Scientist: The target is U6 snRNA-associated Sm-like protein LSm5, from Asteraceae.

Target sequence: MAHNPSQLLPSELIDRCIGSKIWVIMKGDKELVGTLKGFDVYVNMVLEDVTEYEITPEGRRITKLDQILLNGNNIAILVPGGSPDPE

Starting minibinder: SISAYAEVKDGIIFLLIDLDDDGGDLIILKVHKADDQKEIAKAFRRLAKILRKHGVKVKLKFERDEKGRIKKITLELDDITVVINVEDLQ

Backbone model:
């Protein structure tokens, strides 16, 4: 049986988010909020205007980045329009 | 009301949850068979926390084999239930 476009693809769900802010929760409790500029079939993503939230031994670290490439294998949860802890 | 779609294909657990109270908030979970079993559990626990912050009544249950491998995930969301059988990841 052929696997045609009728199957659920990440591209169908994520394509609606191009140009919008997206909250990305990575494996290992790293989180990012950025503007989704593009992605591929493996859900590797390019984000711009990124705020990265990371728990480190030194405490919570917030880093601003212009552009980042995310590996799809490191993504656990995507929340279009969402944001991490409002505190 | 909440709607949910789950798929297990090529070692990937994919779960889409649509929260429609505020005009279609969407939450997507994606975990791989190759992930550490602890990472899979952490992803689902984080999803449950996010859903609870949106006012959803969530019950999350893991059934594991004697080696600690997750074989079944049950996620009760208000009045719907999602069941994922991980043993199909042979």
């Amino acid at each position: 049986m052929a696997h045609n476009p009728s199957q659920l693809l990440p591209s169908e769900l994520i394509d609606r988010c191009i140009g919008s802010k997206i909250w990305v929760i990575m494996k290992g409790d790293k989180e990012l909020v950025g503007t989704l500029k593009g992605f591929d079939v493996y859900v590797n993503m390019v984000l711009e205007d990124v705020t990265e939230y990371e728990i480190t031994p030194e405490g919570r670290r917030i880093t601003k980045l212009d552009q980042i490439l995310l590996n799809g294998n490191n993504i656990a949860i995507l929340v279009p329009g969402g944001s991490p802890d409002p505190e | 009301s909440i709607s949910a779609y789950a798929e297990v294909k090529d070692g990937i657990i994919f779960l889409l949850i649509d929260l429609d109270d505020d005009g279609g908030d969407l939450i997507i979970l994606k975990v791989h068979k190759a992930d550490d079993q602890k990472e899979i559990a952490k992803a689902f626990r984080r999803l449950a926390k996010i859903l609870r912050k949106h006012g959803v009544k969530v019950k999350l249950k893991f059934e594991r084999d004697e080696k600690g491998r997750i074989k079944k995930i049950t996620l009760e969301l208000d009045d719907i239930t999602v069941v994922i059988n991980v043993e199909d990841l042979q």

Colleague: All the structures and binding effects here are computed predictions, and none is measured.

Scientist: What happens if we change the binder's histidine 32 to methionine and glutamate 39 to aspartate?

Colleague: Predicted affinity is lower than for the starting design, which remains the running best. His32, on the binder's third strand, hydrogen-bonds to target Asn73, and methionine loses that bond. This may be the cost, since helix position 39 only grazes the target either way.

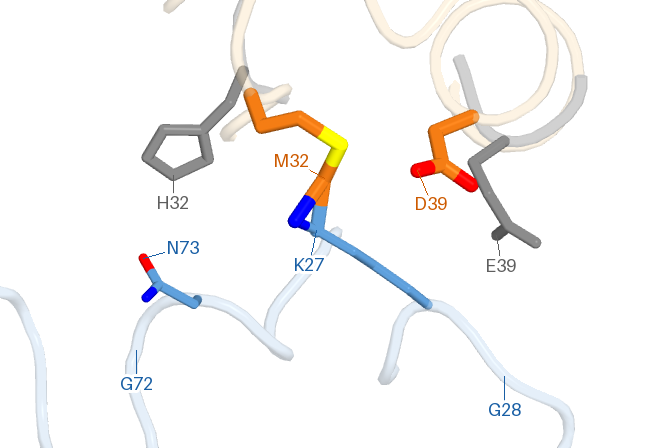
Histidine 32 to methionine and glutamate 39 to aspartate, old side chains gray and new orange, with target Lys27, Gly28, Gly72 and Asn73 in blue. In every panel, a dashed line is a polar contact in that particular model; the text follows the consensus of the predictions, so the two can differ.

Scientist: What about leucine 16 to phenylalanine with lysine 30 to leucine?

Colleague: That variant is superior by the score and becomes the running best. On the second strand, Phe16 reaches target Pro10 as well as Leu13. On the third, Leu30 gives up lysine's hydrogen bond to target Gly72, keeps the Val43 contact and backbone bond to Ala76, and adds Leu78. Both replacements plausibly suit these nonpolar surfaces, though their effects cannot be separated.

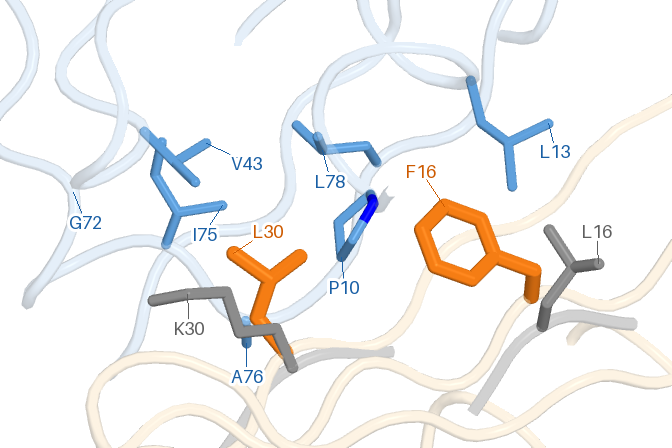
Lysine 30 to leucine and leucine 16 to phenylalanine, with target Pro10, Leu13, Val43 and Leu78.

Scientist: And lysine 9 to valine with lysine 42 to arginine?

Colleague: Predicted affinity is higher, so both carry forward. Val9, on the first strand, rests against target Pro10, which lysine hardly reaches. In the helix, Arg42 preserves the salt bridge to target Asp29 and the hydrogen bond to Gly28's backbone. The added nonpolar contact may help, but either replacement could be responsible.

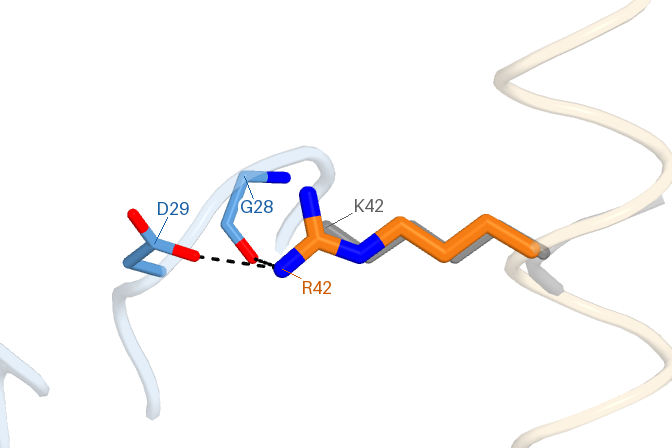
Lysine 42 to arginine, with target Gly28 and Asp29.

Scientist: How does isoleucine 27 to threonine with histidine 32 to asparagine fare?

Colleague: It is far inferior to the running best by the score. Third-strand position 27 trades target Val79 for Pro80, and Asn32 loses the hydrogen bonds that histidine now makes to target Lys27 and Gly72. The binder shifts, and its Ile28 loses a backbone bond to target Leu78, suggesting disturbed strand pairing.

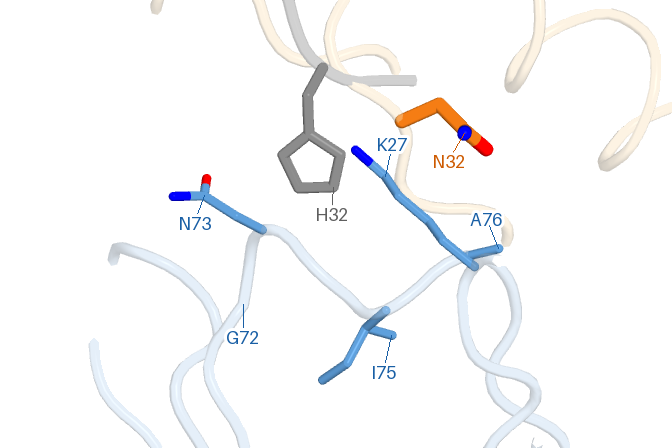
Histidine 32 to asparagine, with target Lys27, Gly72, Asn73 and Ala76.

Scientist: Suppose we change leucine 26 to phenylalanine and isoleucine 28 to lysine.

Colleague: Predicted affinity is much lower. Position 26 skims the target with either side chain. Lys28 still touches target Leu78 but loses the backbone bond to it, and the binder moves. Isoleucine's branched side chain favors a strand, so lysine may hold this edge in shape less well.

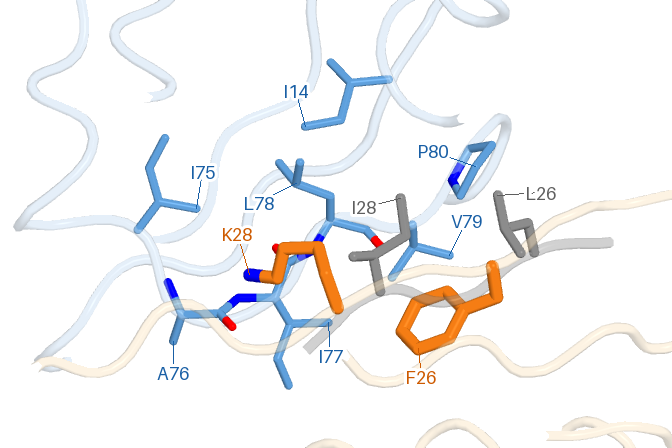
Isoleucine 28 to lysine and leucine 26 to phenylalanine, with target Ile77, Leu78, Val79 and Pro80.

Scientist: What about isoleucine 28 to valine with histidine 32 to glutamine?

Colleague: By the score, that is far inferior. Val28 loses both close contact and the backbone bond with target Leu78, while Gln32 loses the hydrogen bonds to target Lys27 and Gly72. Even these chemically mild replacements appear to loosen the strand at two points.

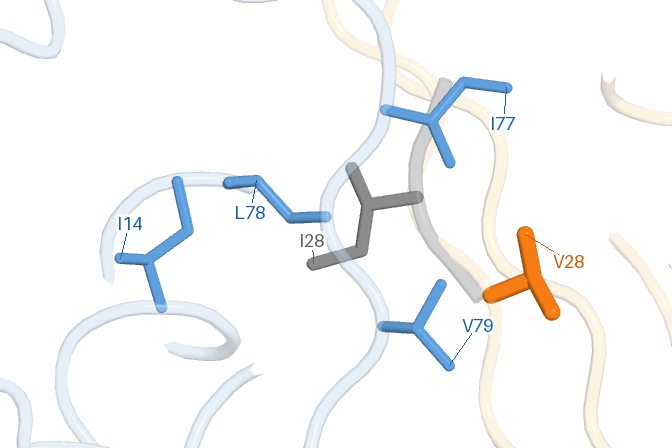
Isoleucine 28 to valine, with target Ile14, Ile77, Leu78 and Val79.

Scientist: Take tyrosine 5 to phenylalanine, phenylalanine 16 to tyrosine, leucine 30 to threonine and leucine 47 to asparagine.

Colleague: Together they give much lower predicted affinity. Smaller, polar Thr30 loses target Val43, Ile75 and Leu78, plus the backbone bond to Ala76. First-strand Phe5 lacks tyrosine's hydrogen bond to target Leu8, and Tyr16 loses target Pro10. Helix position 47 stays marginal to the interface. Lost hydrophobic contact probably contributes.

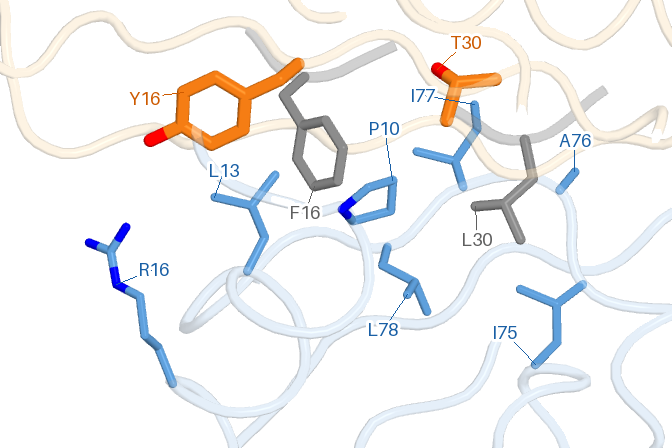
Leucine 30 to threonine and phenylalanine 16 to tyrosine, with target Pro10, Leu13, Ile75, Ala76 and Leu78.

Scientist: And leucine 29 to methionine with leucine 47 to glutamine?

Colleague: This variant is far inferior by the score. Leu29, on the third strand, lies against target Ile77, whereas methionine only brushes it. Position 47 has little target contact before or after, so any harm from glutamine may arise within the binder's own fold.

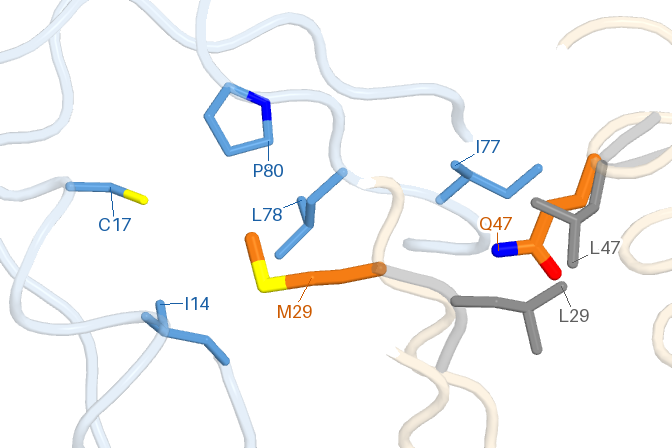
Leucine 29 to methionine and leucine 47 to glutamine, with the old binder overlaid on the new pose near target Ile77 and Leu78.

Scientist: What follows from tyrosine 5 to histidine, phenylalanine 14 to isoleucine, phenylalanine 16 to methionine and leucine 29 to glycine?

Colleague: Predicted affinity is far lower. Gly29 has no side chain to cover target Ile77, and His5 lets go of target Ser6 and Leu8. Second-strand Ile14 keeps target Pro10 but loses Val43, while Met16 retains its partners. Binder Arg42 also loses its salt bridge, so the damage looks widespread.

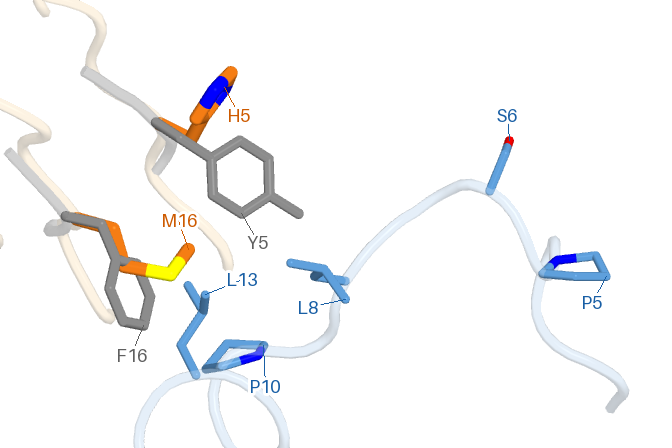
Tyrosine 5 to histidine and phenylalanine 16 to methionine, with target Ser6, Leu8, Pro10 and Leu13.

Scientist: How about histidine 32 to methionine with lysine 53 to arginine?

Colleague: The pair is far inferior by the score. Met32 touches target Lys27 and Ala76 without histidine's hydrogen bonds. In the helix, Arg53 exchanges a salt bridge with target Asp85 for a hydrogen bond to Pro84's backbone. The binder repositions, perhaps because those polar anchors are gone.

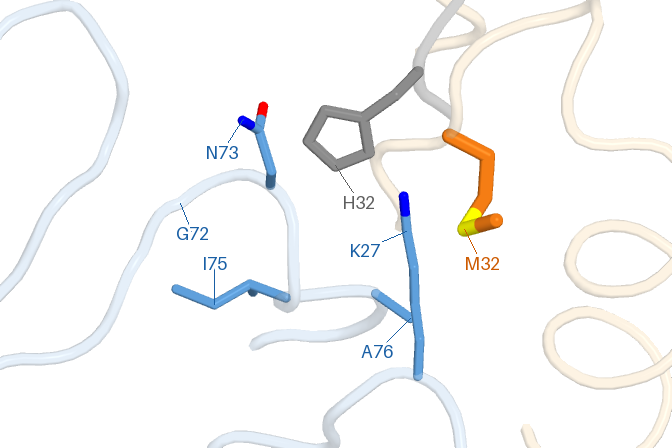
Histidine 32 to methionine, with target Lys27, Gly72, Asn73 and Ala76.

Scientist: And arginine 42 to tyrosine with alanine 43 to leucine, both in the helix?

Colleague: Predicted affinity comes out much lower. Leu43 gains contact with target Ala76, but Tyr42 loses arginine's links to target Asp29 and Gly28. A neutral ring probably suits that acidic spot poorly, although the bulkier leucine could also interfere.

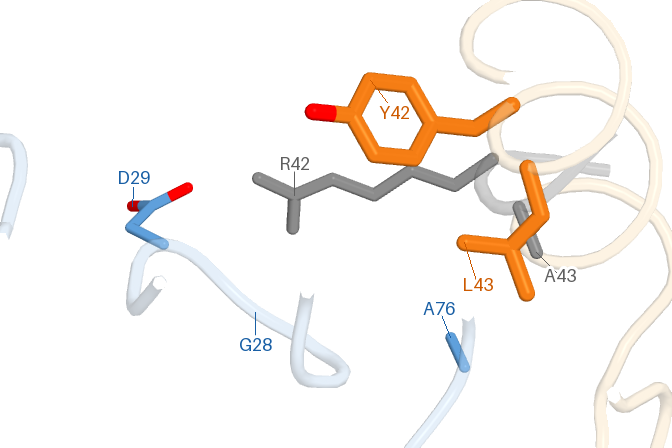
Arginine 42 to tyrosine and alanine 43 to leucine, with target Gly28, Asp29 and Ala76.

Scientist: Consider tyrosine 5 to lysine, phenylalanine 16 to leucine, glycine 23 to tyrosine and glutamate 39 to histidine.

Colleague: Predicted affinity is higher, making this the running best. Tyr23 reaches from a loop to target Leu13, where glycine offers no lasting contact, and binder Leu26 joins it. Lys5 keeps the hydrogen bond to target Leu8, Leu16 keeps target Pro10 and Leu13, and His39 stays peripheral. Fuller burial of target Leu13 is a plausible reason, though no replacement is isolated.

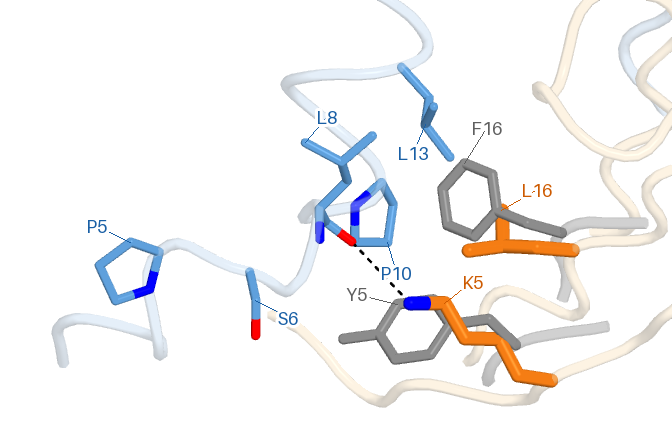
Tyrosine 5 to lysine and phenylalanine 16 to leucine, with target Ser6, Leu8, Pro10 and Leu13.

Scientist: What about lysine 5 to glutamate, phenylalanine 14 to tyrosine, aspartate 25 to proline and isoleucine 27 to threonine?

Colleague: By the score, it is far inferior to the new running best. Glu5 loses the bond to target Leu8, Tyr14 leaves target Val43, and Thr27 moves from target Val79 to Leu13 as the binder shifts. Position 25 makes no stable contact either way, but proline may distort the third strand.

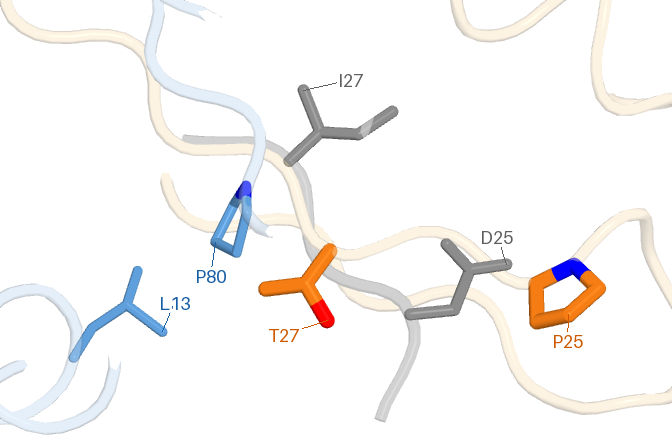
Isoleucine 27 to threonine and aspartate 25 to proline, with the old binder overlaid on the new pose near target Leu13 and Pro80.

Scientist: And glutamate 7 to aspartate with aspartate 10 to proline?

Colleague: Predicted affinity is lower. First-strand Asp7 still meets target Pro10, and binder position 10, in a loop, loses only a faint contact with target Val41. Those changes explain little. The effect may be indirect, since binder Val9 and Ile12 lose target Pro10 and Tyr42, respectively.

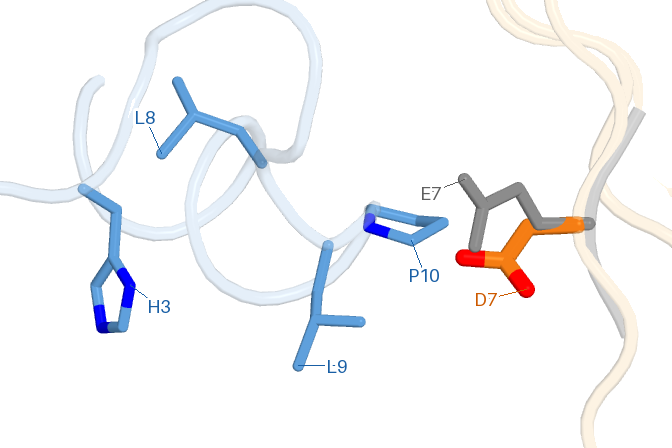
Glutamate 7 to aspartate, with target His3, Leu8, Leu9 and Pro10.

Scientist: How does leucine 30 to phenylalanine with lysine 53 to histidine do?

Colleague: It is far inferior by the score. Phe30 keeps leucine's partners and adds target Ile75, but His53 loses the salt bridge to target Asp85, and binder Lys5, Leu16 and Tyr23 each lose a contact. The missing charge, the larger ring or both could be responsible.

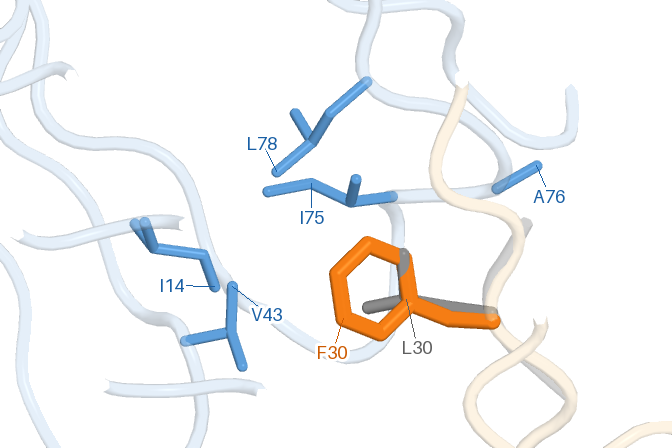
Leucine 30 to phenylalanine, with target Val43, Ile75, Ala76 and Leu78.

Scientist: What about isoleucine 27 to arginine with arginine 42 to glutamine?

Colleague: Predicted affinity is much lower. Arg27 abandons target Val79 and sits near target Arg16, where like charges probably repel. Gln42 hydrogen-bonds to target Asp29 but cannot form a salt bridge, and the binder settles differently.

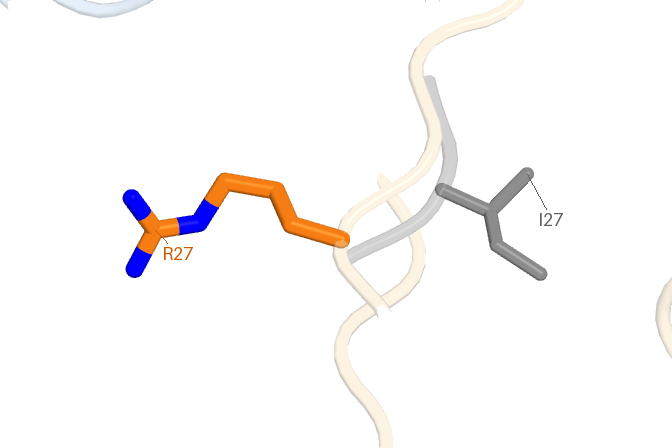
Isoleucine 27 to arginine, with the old binder overlaid on the new pose and no target residue near enough to draw.

Scientist: Which design is best overall?

Colleague: The one carrying Lys5, Val9, Tyr23, Leu30, His39 and Arg42, with position 16 back to leucine. Its predicted affinity is far higher than the starting design's, and its interface is modelled with confidence.

Final sequence: SISAKAEVVDGIIFLLIDLDDDYGDLIILLVHKADDQKHIARAFRRLAKILRKHGVKVKLKFERDEKGRIKKITLELDDITVVINVEDLQ

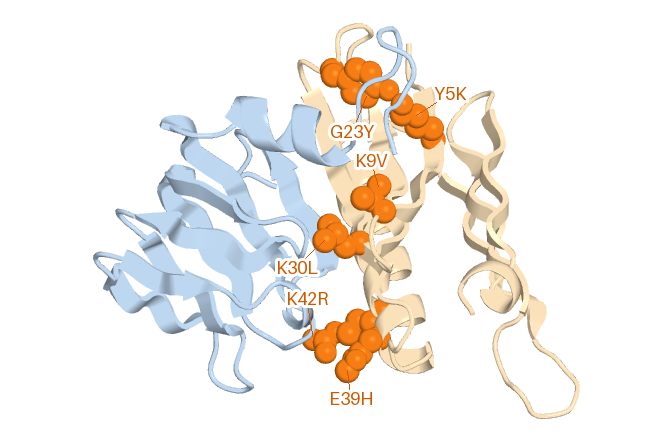
The final complex, target pale blue and binder pale orange, with side chains that differ from the start as orange spheres.

Scientist: So what does this target want from a binder?

Colleague: The predictions favor a hydrophobic strand paired with the target's own. Binder Ile28 and Leu30 make backbone bonds to target Leu78 and Ala76, while binder Ile27, Leu29 and Leu30 cover target Val79, Ile77 and Val43. Nearby, nonpolar or aromatic side chains at binder positions 9, 14, 16, 23 and 26 cover target Pro10 and Leu13.

Around that core, they favor histidine at binder position 32, a hydrogen-bond donor such as lysine or tyrosine at 5, and positive charges facing target Asp29 and Asp85, supplied by binder Arg42 and Lys53. Binder Asp35 and Arg46 form salt bridges with target Lys27 and Glu31, though no variant tests them.

Because the replacements come in groups, individual preferences remain inferences. Still, the predictions argue against polar residues at binder position 27, disturbing the aliphatic side chains at 28 to 30, replacing His32, and removing the charge at 42 or 53.